# Minibinder variants against PTS fructose transporter subunit IIB

A helix-borne methionine lay at the center of the modelled binding site on PTS fructose transporter subunit IIB, from the Terrabacteria group. Two helices of an 84-residue minibinder met over it and extended toward the neighboring loops. All structures and effects on binding described here were computed, and none was measured.

Target sequence: MKIVAITSCATGIAHTYMAAEAIKKICKQKGHECKVEMQGALGIEDKLKDVDIKEADIIVFANDVGISKIERFDAYKDKIRKLTPHAVIQNPSIIFEE

Starting binder: NFYDFFKSDLEEIVARAAMRLVERQRKHGLSRRRVRRILKDLISSYREYMGPENEGRVREVLEYIAKEIEDPMIRRIFRELINQ

Computed backbone of the complex, before any changes:
Amino acid sequence: MKIVAITSCATGIAHTYMAAEAIKKICKQKGHECKVEMQGALGIEDKLKDVDIKEADIIVFANDVGISKIERFDAYKDKIRKLTPHAVIQNPSIIFEE
Amino acid sequence: NFYDFFKSDLEEIVARAAMRLVERQRKHGLSRRRVRRILKDLISSYREYMGPENEGRVREVLEYIAKEIEDPMIRRIFRELINQ
């Protein structure tokens, strides 16, 4: 499968990075393609391209603050899984549940 | 190999997050104050997840990560924070 995600944590950029790395690790373990955009006080890192979003099988929002440029996902709402950064850090496999 | 040292997903996640900061510093040039704040948050979060009973392993992991950081400013700040 192809997984894309956005991480954004109110606690700070360290949690944003940790959530992103947790998602990347579980995707690698499962043999899935994975791209993660990190949004924080210092801006957007590893921004998803339109083709990445279009081709995704699962879109993960691991956030507890608003996501910048969320309109990019308007056509793909049925693929979005809404989670928190903390939950993903503790148990990344939840991105594949339901 | 660098990642062979780690015994849990959390340890590897913390290490990868630290290396993400090193890459960001190389690409964008962050202030010493901003680097310190990010590292403090990372170390504090890791300690909170592990709890005080695991501080021995926490310090061992953090010292191992710090040793592998090639950026001297980030490595120095990292080591200062481990001892707080």
């Amino acid at each position: 499968m192809k997984i894309v995600a956005i991480t954004s944590c109110a606690t700070g950029i360290a949690h944003t990075y940790m959530a992103a790395e947790a998602i990347k690790k579980i995707c690698k373990q499962k043999g899935h393609e994975c791209k993660v955009e990190m949004q924080g006080a210092l801006g957007i890192e590893d921004k998803l391209k339109d083709v990445d979003i279009k081709e995704a099988d699962i879109i993960v929002f691991a956030n507890d603050v608003g996501i910048s440029k969320i309109e990019r996902f308007d056509a793909y709402k049925d693929k979005i899984r809404k989670l928190t950064p903390h939950a993903v850090i503790q148990n990344p496999s939840i991105i594949f549940e339901e | 190999n660098f990642y062979d040292f780690f015994k849990s997903d959390l340890e590897e996640i913390v290490a990868r997050a630290a290396m993400r900061l090193v890459e960001r510093q190389r690409k964008h040039g962050l202030s010493r104050r901003r680097v310190r704040r990010i590292l403090k948050d990372l170390i504090s979060s890791y300690r909170e997840y592990m709890g005080p009973e695991n501080e021995g392993r926490v310090r061992e992991v953090l010292e191992y990560i710090a040793k592998e950081i090639e950026d001297p400013m980030i490595r120095r700040i990292f080591r200062e924070l481990i001892n707080q």

In the starting design, the binder's first helix set I13 and A17 against that methionine, target M18. Binder D9 and E12 formed salt bridges with target K25, while binder R20 and R24 paired with target D46 and E45, respectively. The second helix ran from target L42 and I13 to target H86, I89 and Q90. Each trial was compared with the parent sequence, meaning the best design up to that point.

## Trial 1: Y49→M

Y49→M left predicted binding about the same. The tyrosine, on the binder's second helix, had rested against target M18, H86, I89 and Q90 and hydrogen-bonded to H86. Methionine kept only the contact with target I89. The contacts did not explain why this loss cost so little, and the parent sequence retained tyrosine.

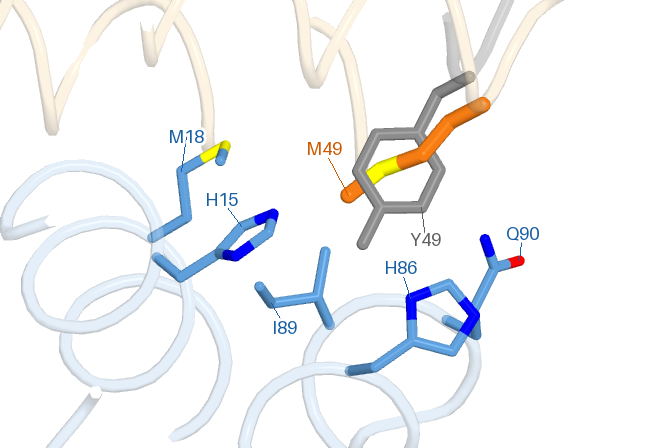
Binder Y49→M near target H15, M18, H86, I89 and Q90, with the old side chain in gray, the new one in orange and target residues in blue. In every panel, a dashed line is a polar contact in that particular model; the description keeps to bonds found in a majority of the models.

## Trial 2: D41→W

D41→W was strongly disfavored by the calculation and was dropped. The aspartate, on the second helix, had only grazed target T11 and A14. With tryptophan there, the binder could not be placed reliably on the target. A bulky indole may have been hard to accommodate so close to the target's loop.

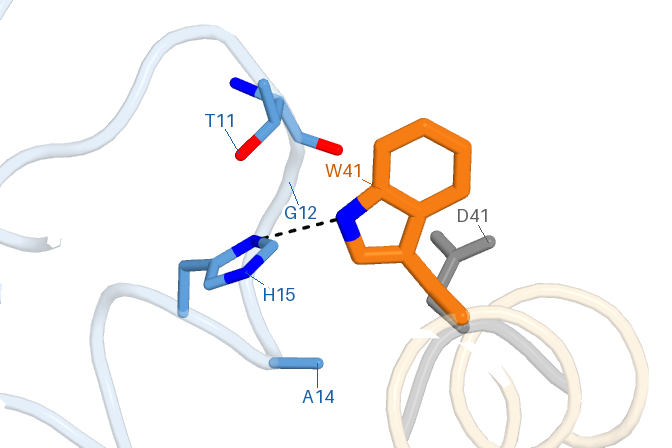
Binder D41→W beside target T11, G12, A14 and H15.

## Trial 3: I38→Y

With I38→Y, predicted affinity rose sharply. Isoleucine at this second-helix position had reached only target I13, whereas tyrosine spanned target G12, I13, A41 and L42. Binder D41 also settled against target A14 and gained hydrogen bonds to the backbone of target I13 and A14. Meanwhile, binder R34 lost its packing with target L42, and binder S45 its hydrogen bond to target H15.

The longer aromatic side chain probably helped by bridging two target loops, and the better-seated aspartate may have added to the gain. Y38 entered the parent sequence.

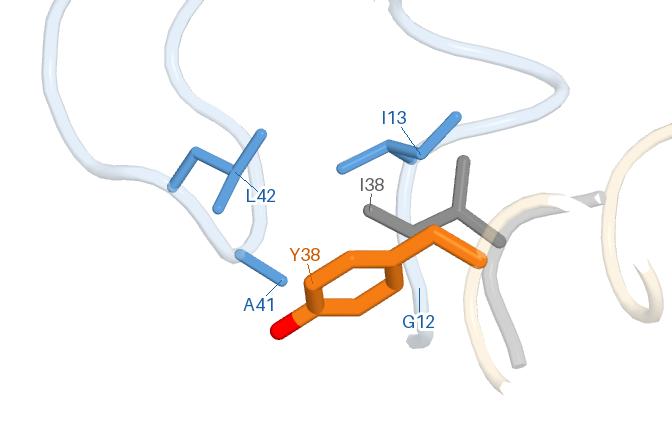
Binder I38→Y with target G12, I13, A41 and L42.

## Trial 4: L10→F

The L10→F variant was predicted to bind far worse. Leucine on the first helix had lightly brushed target M18 and I89, and phenylalanine pressed more fully against both. Among other shifts, binder A17 lost target Y17, and binder Y38 exchanged target G12 and A41 for Y17. The ring may have made its local contacts at the expense of the overall fit, so leucine stayed.

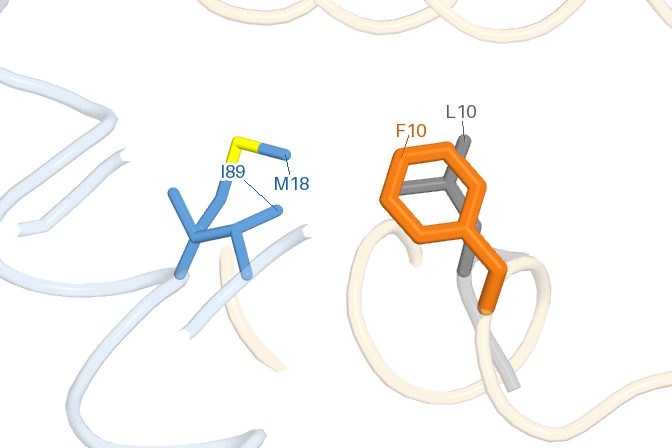
Binder L10→F next to target M18 and I89.

## Trial 5: R24→K

R24→K was predicted to be harmless, with no clear gain. Like the arginine it replaced on the first helix, lysine lay against target L42 and E45 and formed a salt bridge with E45. It lacked the hydrogen bond to the backbone of target L42. A positive charge on a long side chain therefore seemed sufficient here. The parent sequence was unchanged.

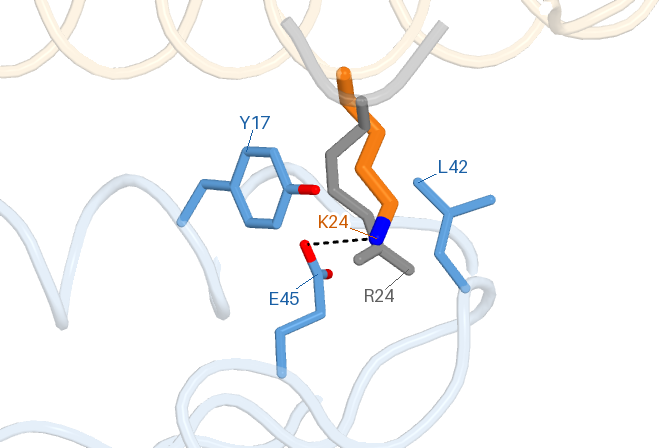
Binder R24→K near target Y17, L42 and E45.

## Trial 6: E12→W

Predicted binding was much weaker after E12→W. Tryptophan on the first helix still touched target K25 but could not reproduce the glutamate's salt bridge. Binder R16 gained a salt bridge with target E21, while binder R20 lost its own with target E45 and binder A17 left target Y17. Losing the charge pair at target K25 was a likely cause, although added bulk could also have mattered. The mutation was not kept.

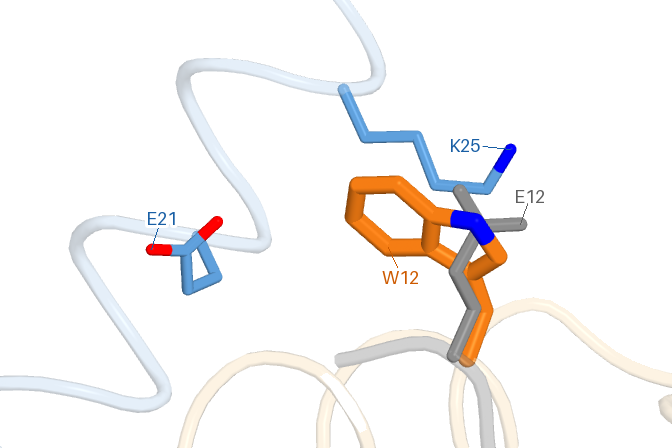
Binder E12→W alongside target E21 and K25.

## Trial 7: E12→R

E12→R made predicted affinity fall steeply. Arginine remained against target K25, replacing an attractive pair with neighboring positive charges. Binder D9 also lost its packing against that lysine, and binder Y38 slipped off target G12 and A41. Repulsion plausibly compounded the missing salt bridge, and glutamate remained in the parent sequence.

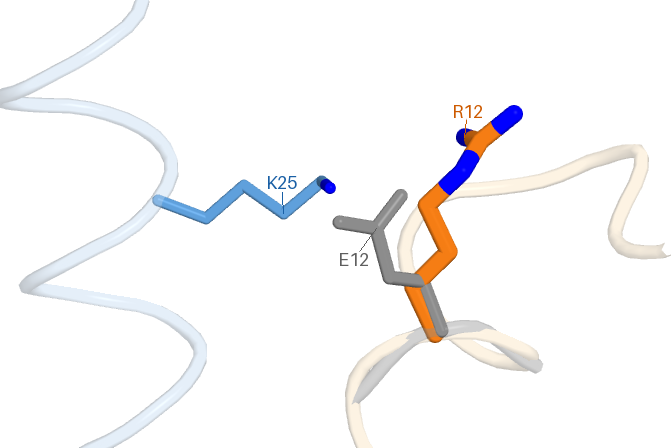
Binder E12→R beside target K25.

## Trial 8: D41→W

D41→W, this time in the parent sequence carrying Y38, was predicted to be very harmful. Here the aspartate had been hydrogen-bonded to the backbone of target I13 and A14. Tryptophan gave up those bonds and lay against target G12, while binder Y38 lost target G12 and L42.

A small carboxylate suits the exposed backbone amides where a loop enters a helix. The indole could not accept such bonds and probably crowded the tyrosine as well. Aspartate was retained.

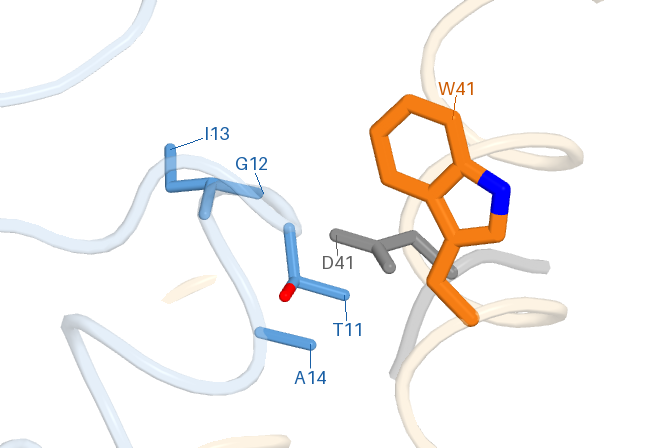
Binder D41→W with target T11, G12, I13 and A14.

## Trial 9: E68→R

E68→R was neither favored nor disfavored by the calculation. This position lay on the binder's third helix, where neither glutamate nor arginine made lasting contact with the target. Distance from the interface probably explained why even a charge reversal mattered so little. It was not carried forward.

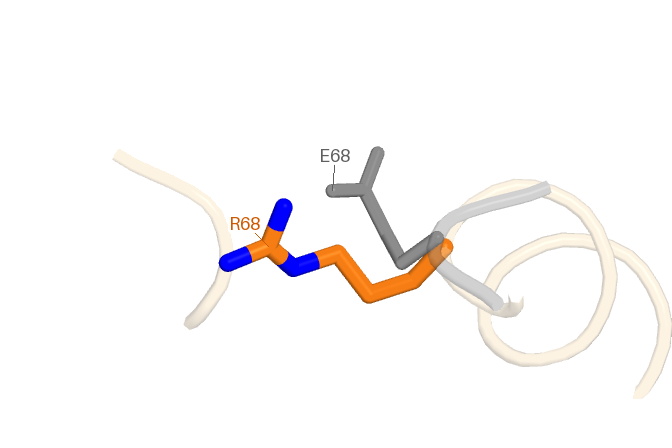
Binder E68→R, with no target residue close enough to be drawn.

## Trial 10: L10→Y

L10→Y gave far weaker predicted binding. Like phenylalanine, tyrosine made fuller contact with target M18 and I89 than leucine had. Binder S45 regained its hydrogen bond to target H15, but binder A17 again lost target Y17, binder Y38 lost target G12, and binder R20 no longer paired with target E45. The two aromatic substitutions together suggested too little room for a ring, and leucine was kept.

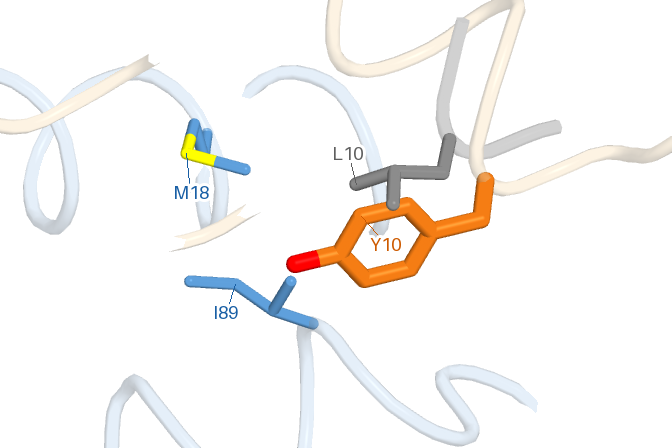
Binder L10→Y near target M18 and I89.

## Trial 11: E12→Q

The calculation strongly disfavored E12→Q. Glutamine stayed against target K25 and formed a hydrogen bond in place of the salt bridge. Farther along the helix, binder A17, R20 and R24 lost interactions with target Y17, E45 and the L42 backbone, respectively.

Glutamine is nearly the size of glutamate, which made this the cleanest test of charge at the position. Tryptophan, arginine and glutamine all lacked the negative charge, the simplest explanation for their shared outcome. Binder E12 stayed.

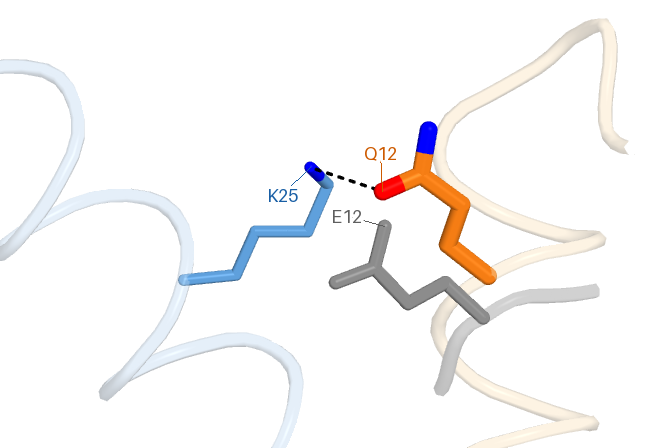
Binder E12→Q next to target K25.

## Trial 12: I13→N

With I13→N, the binder was predicted to bind much worse. Its isoleucine, on the first helix, had nestled among target M18, E21 and A22, and the asparagine variant had no dependable bound arrangement. A shorter, polar amide was presumably a poor cover for the methionine and alanine surface. The mutation was set aside.

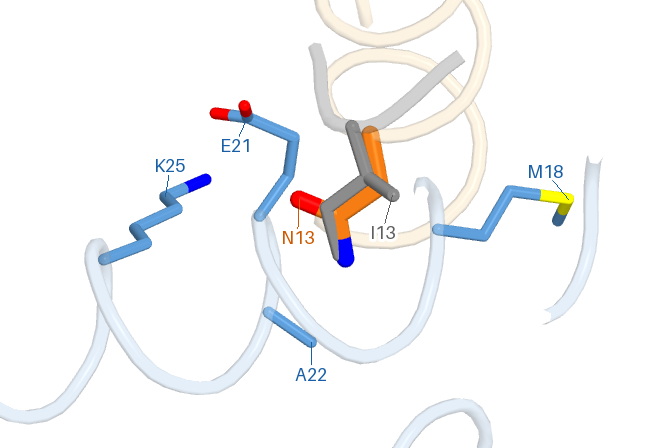
Binder I13→N with target M18, E21, A22 and K25.

## Trial 13: S45→T

S45→T was predicted to be helpful. Serine on the second helix had only skimmed target A14, H15 and M18, whereas threonine fitted closely against them. Threonine keeps the hydroxyl and adds a methyl group, which probably filled a small gap without disturbing other contacts. T45 joined Y38 in the parent sequence.

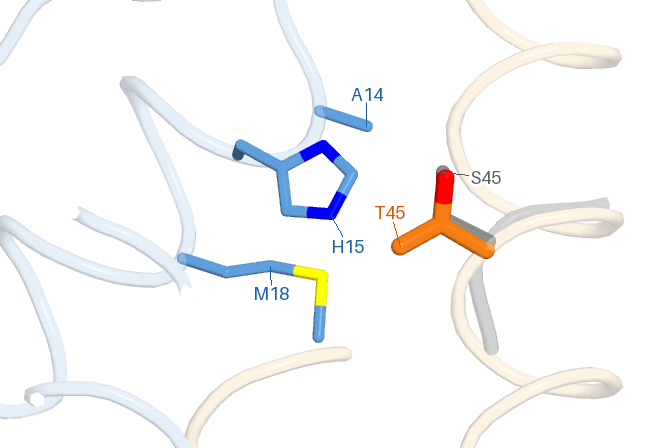
Binder S45→T beside target A14, H15 and M18.

## Trial 14: A17→E

Predicted affinity fell sharply with A17→E. Alanine on the first helix had sat against target Y17. Glutamate kept that contact and reached target M18, but brought its negative charge close to target E21. Binder R20 also lost target Y17 and M38, along with its salt bridge to target E45. Repulsion and crowding were both plausible, and this trial could not separate them. Alanine was retained.

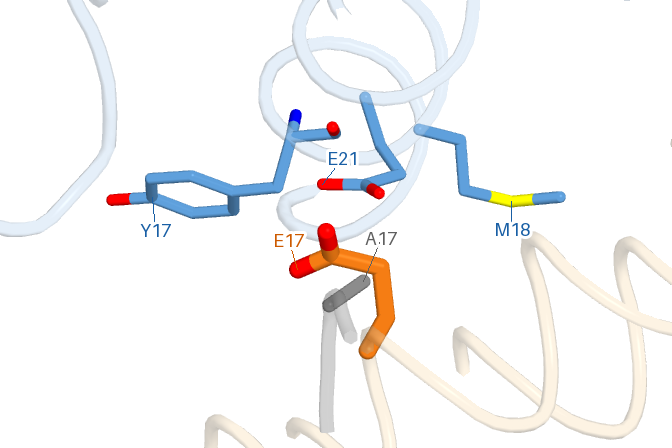
Binder A17→E near target Y17, M18 and E21.

## Trial 15: R34→K

The R34→K variant was predicted to bind about as well as the parent sequence. Arginine on the second helix had made only glancing contact with target A41 and L42, and lysine made none that persisted. There was apparently little to lose at this edge of the interface, and arginine stayed.

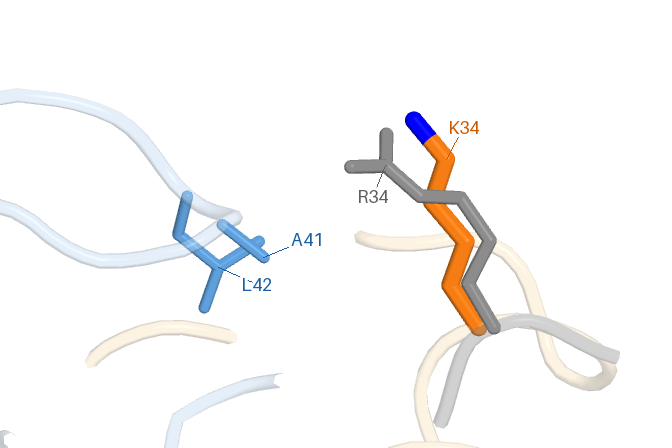
Binder R34→K with target A41 and L42.

## Trial 16: H28→L

Predicted binding was stronger with H28→L. Histidine near the end of the first helix had made no consistent contact with the target. Leucine reached target L42, which binder L30 and Y38 also touched, and probably extended the nonpolar cover around that loop residue. L28 was carried forward.

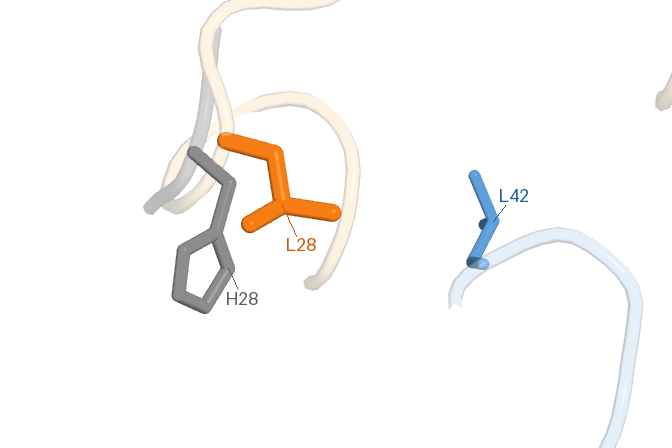
Binder H28→L next to target L42.

## Trial 17: I13→K

I13→K in the binder was heavily disfavored by the calculation and was not kept. Isoleucine had contacted target M18, E21 and A22, but with lysine no reliable complex emerged. The nearby target E21 might have seemed a partner for a positive charge. Taken with the asparagine result, however, the outcome suggested that this position needed a nonpolar side chain.

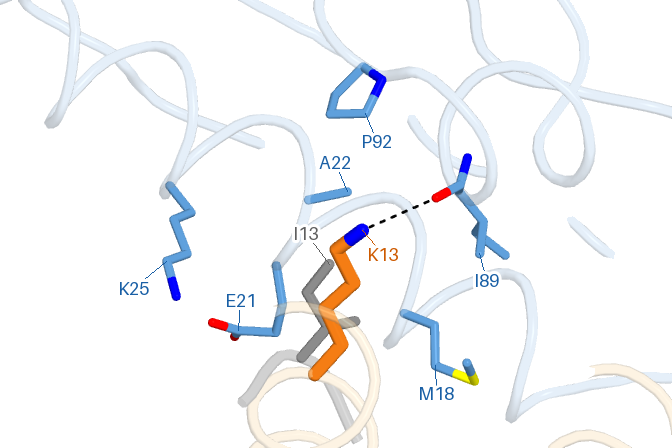
Binder I13→K with target M18, E21, A22, K25, I89 and P92.

## The final design: H28→L + I38→Y + S45→T

The best design overall carried H28→L + I38→Y + S45→T. It was predicted to bind far better than the starting design, and its interface was modelled with confidence.

Final binder: NFYDFFKSDLEEIVARAAMRLVERQRKLGLSRRRVRRYLKDLISTYREYMGPENEGRVREVLEYIAKEIEDPMIRRIFRELINQ

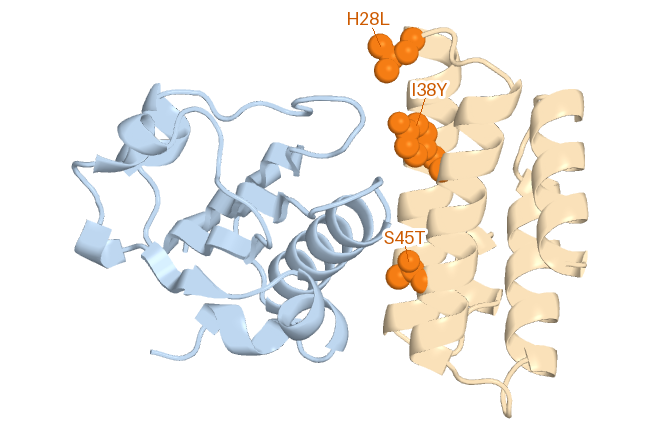
The whole final complex, with the target in pale blue, the binder in pale orange and the side chains of H28→L + I38→Y + S45→T as orange spheres.

## What this target wanted from a binder

The predictions favored a closely fitted, largely nonpolar center around target M18. On the binder, this meant hydrophobic I13, supported by V14 and L42 (neither was varied), and threonine over serine at position 45. At the target's loops, they favored tyrosine at binder position 38 to span target G12, I13, A41 and L42, leucine at 28 to cover target L42, and aspartate at 41 to meet the backbone of target I13 and A14.

Complementary charges flanked that center. The calculation favored a negative charge at binder position 12, opposite target K25, and accepted either arginine or lysine at 24, opposite target E45. Binder positions 34, 49 and 68 each tolerated the one substitution tried.

The changes to avoid, according to the predictions, were aromatic rings at binder position 10, loss of the acid at 12, polar or charged side chains at 13, glutamate at 17 and tryptophan at 41. Added contact was favored where it seemed to fill available space, and disfavored where it appeared to push binder A17, R20 or Y38 away from their partners.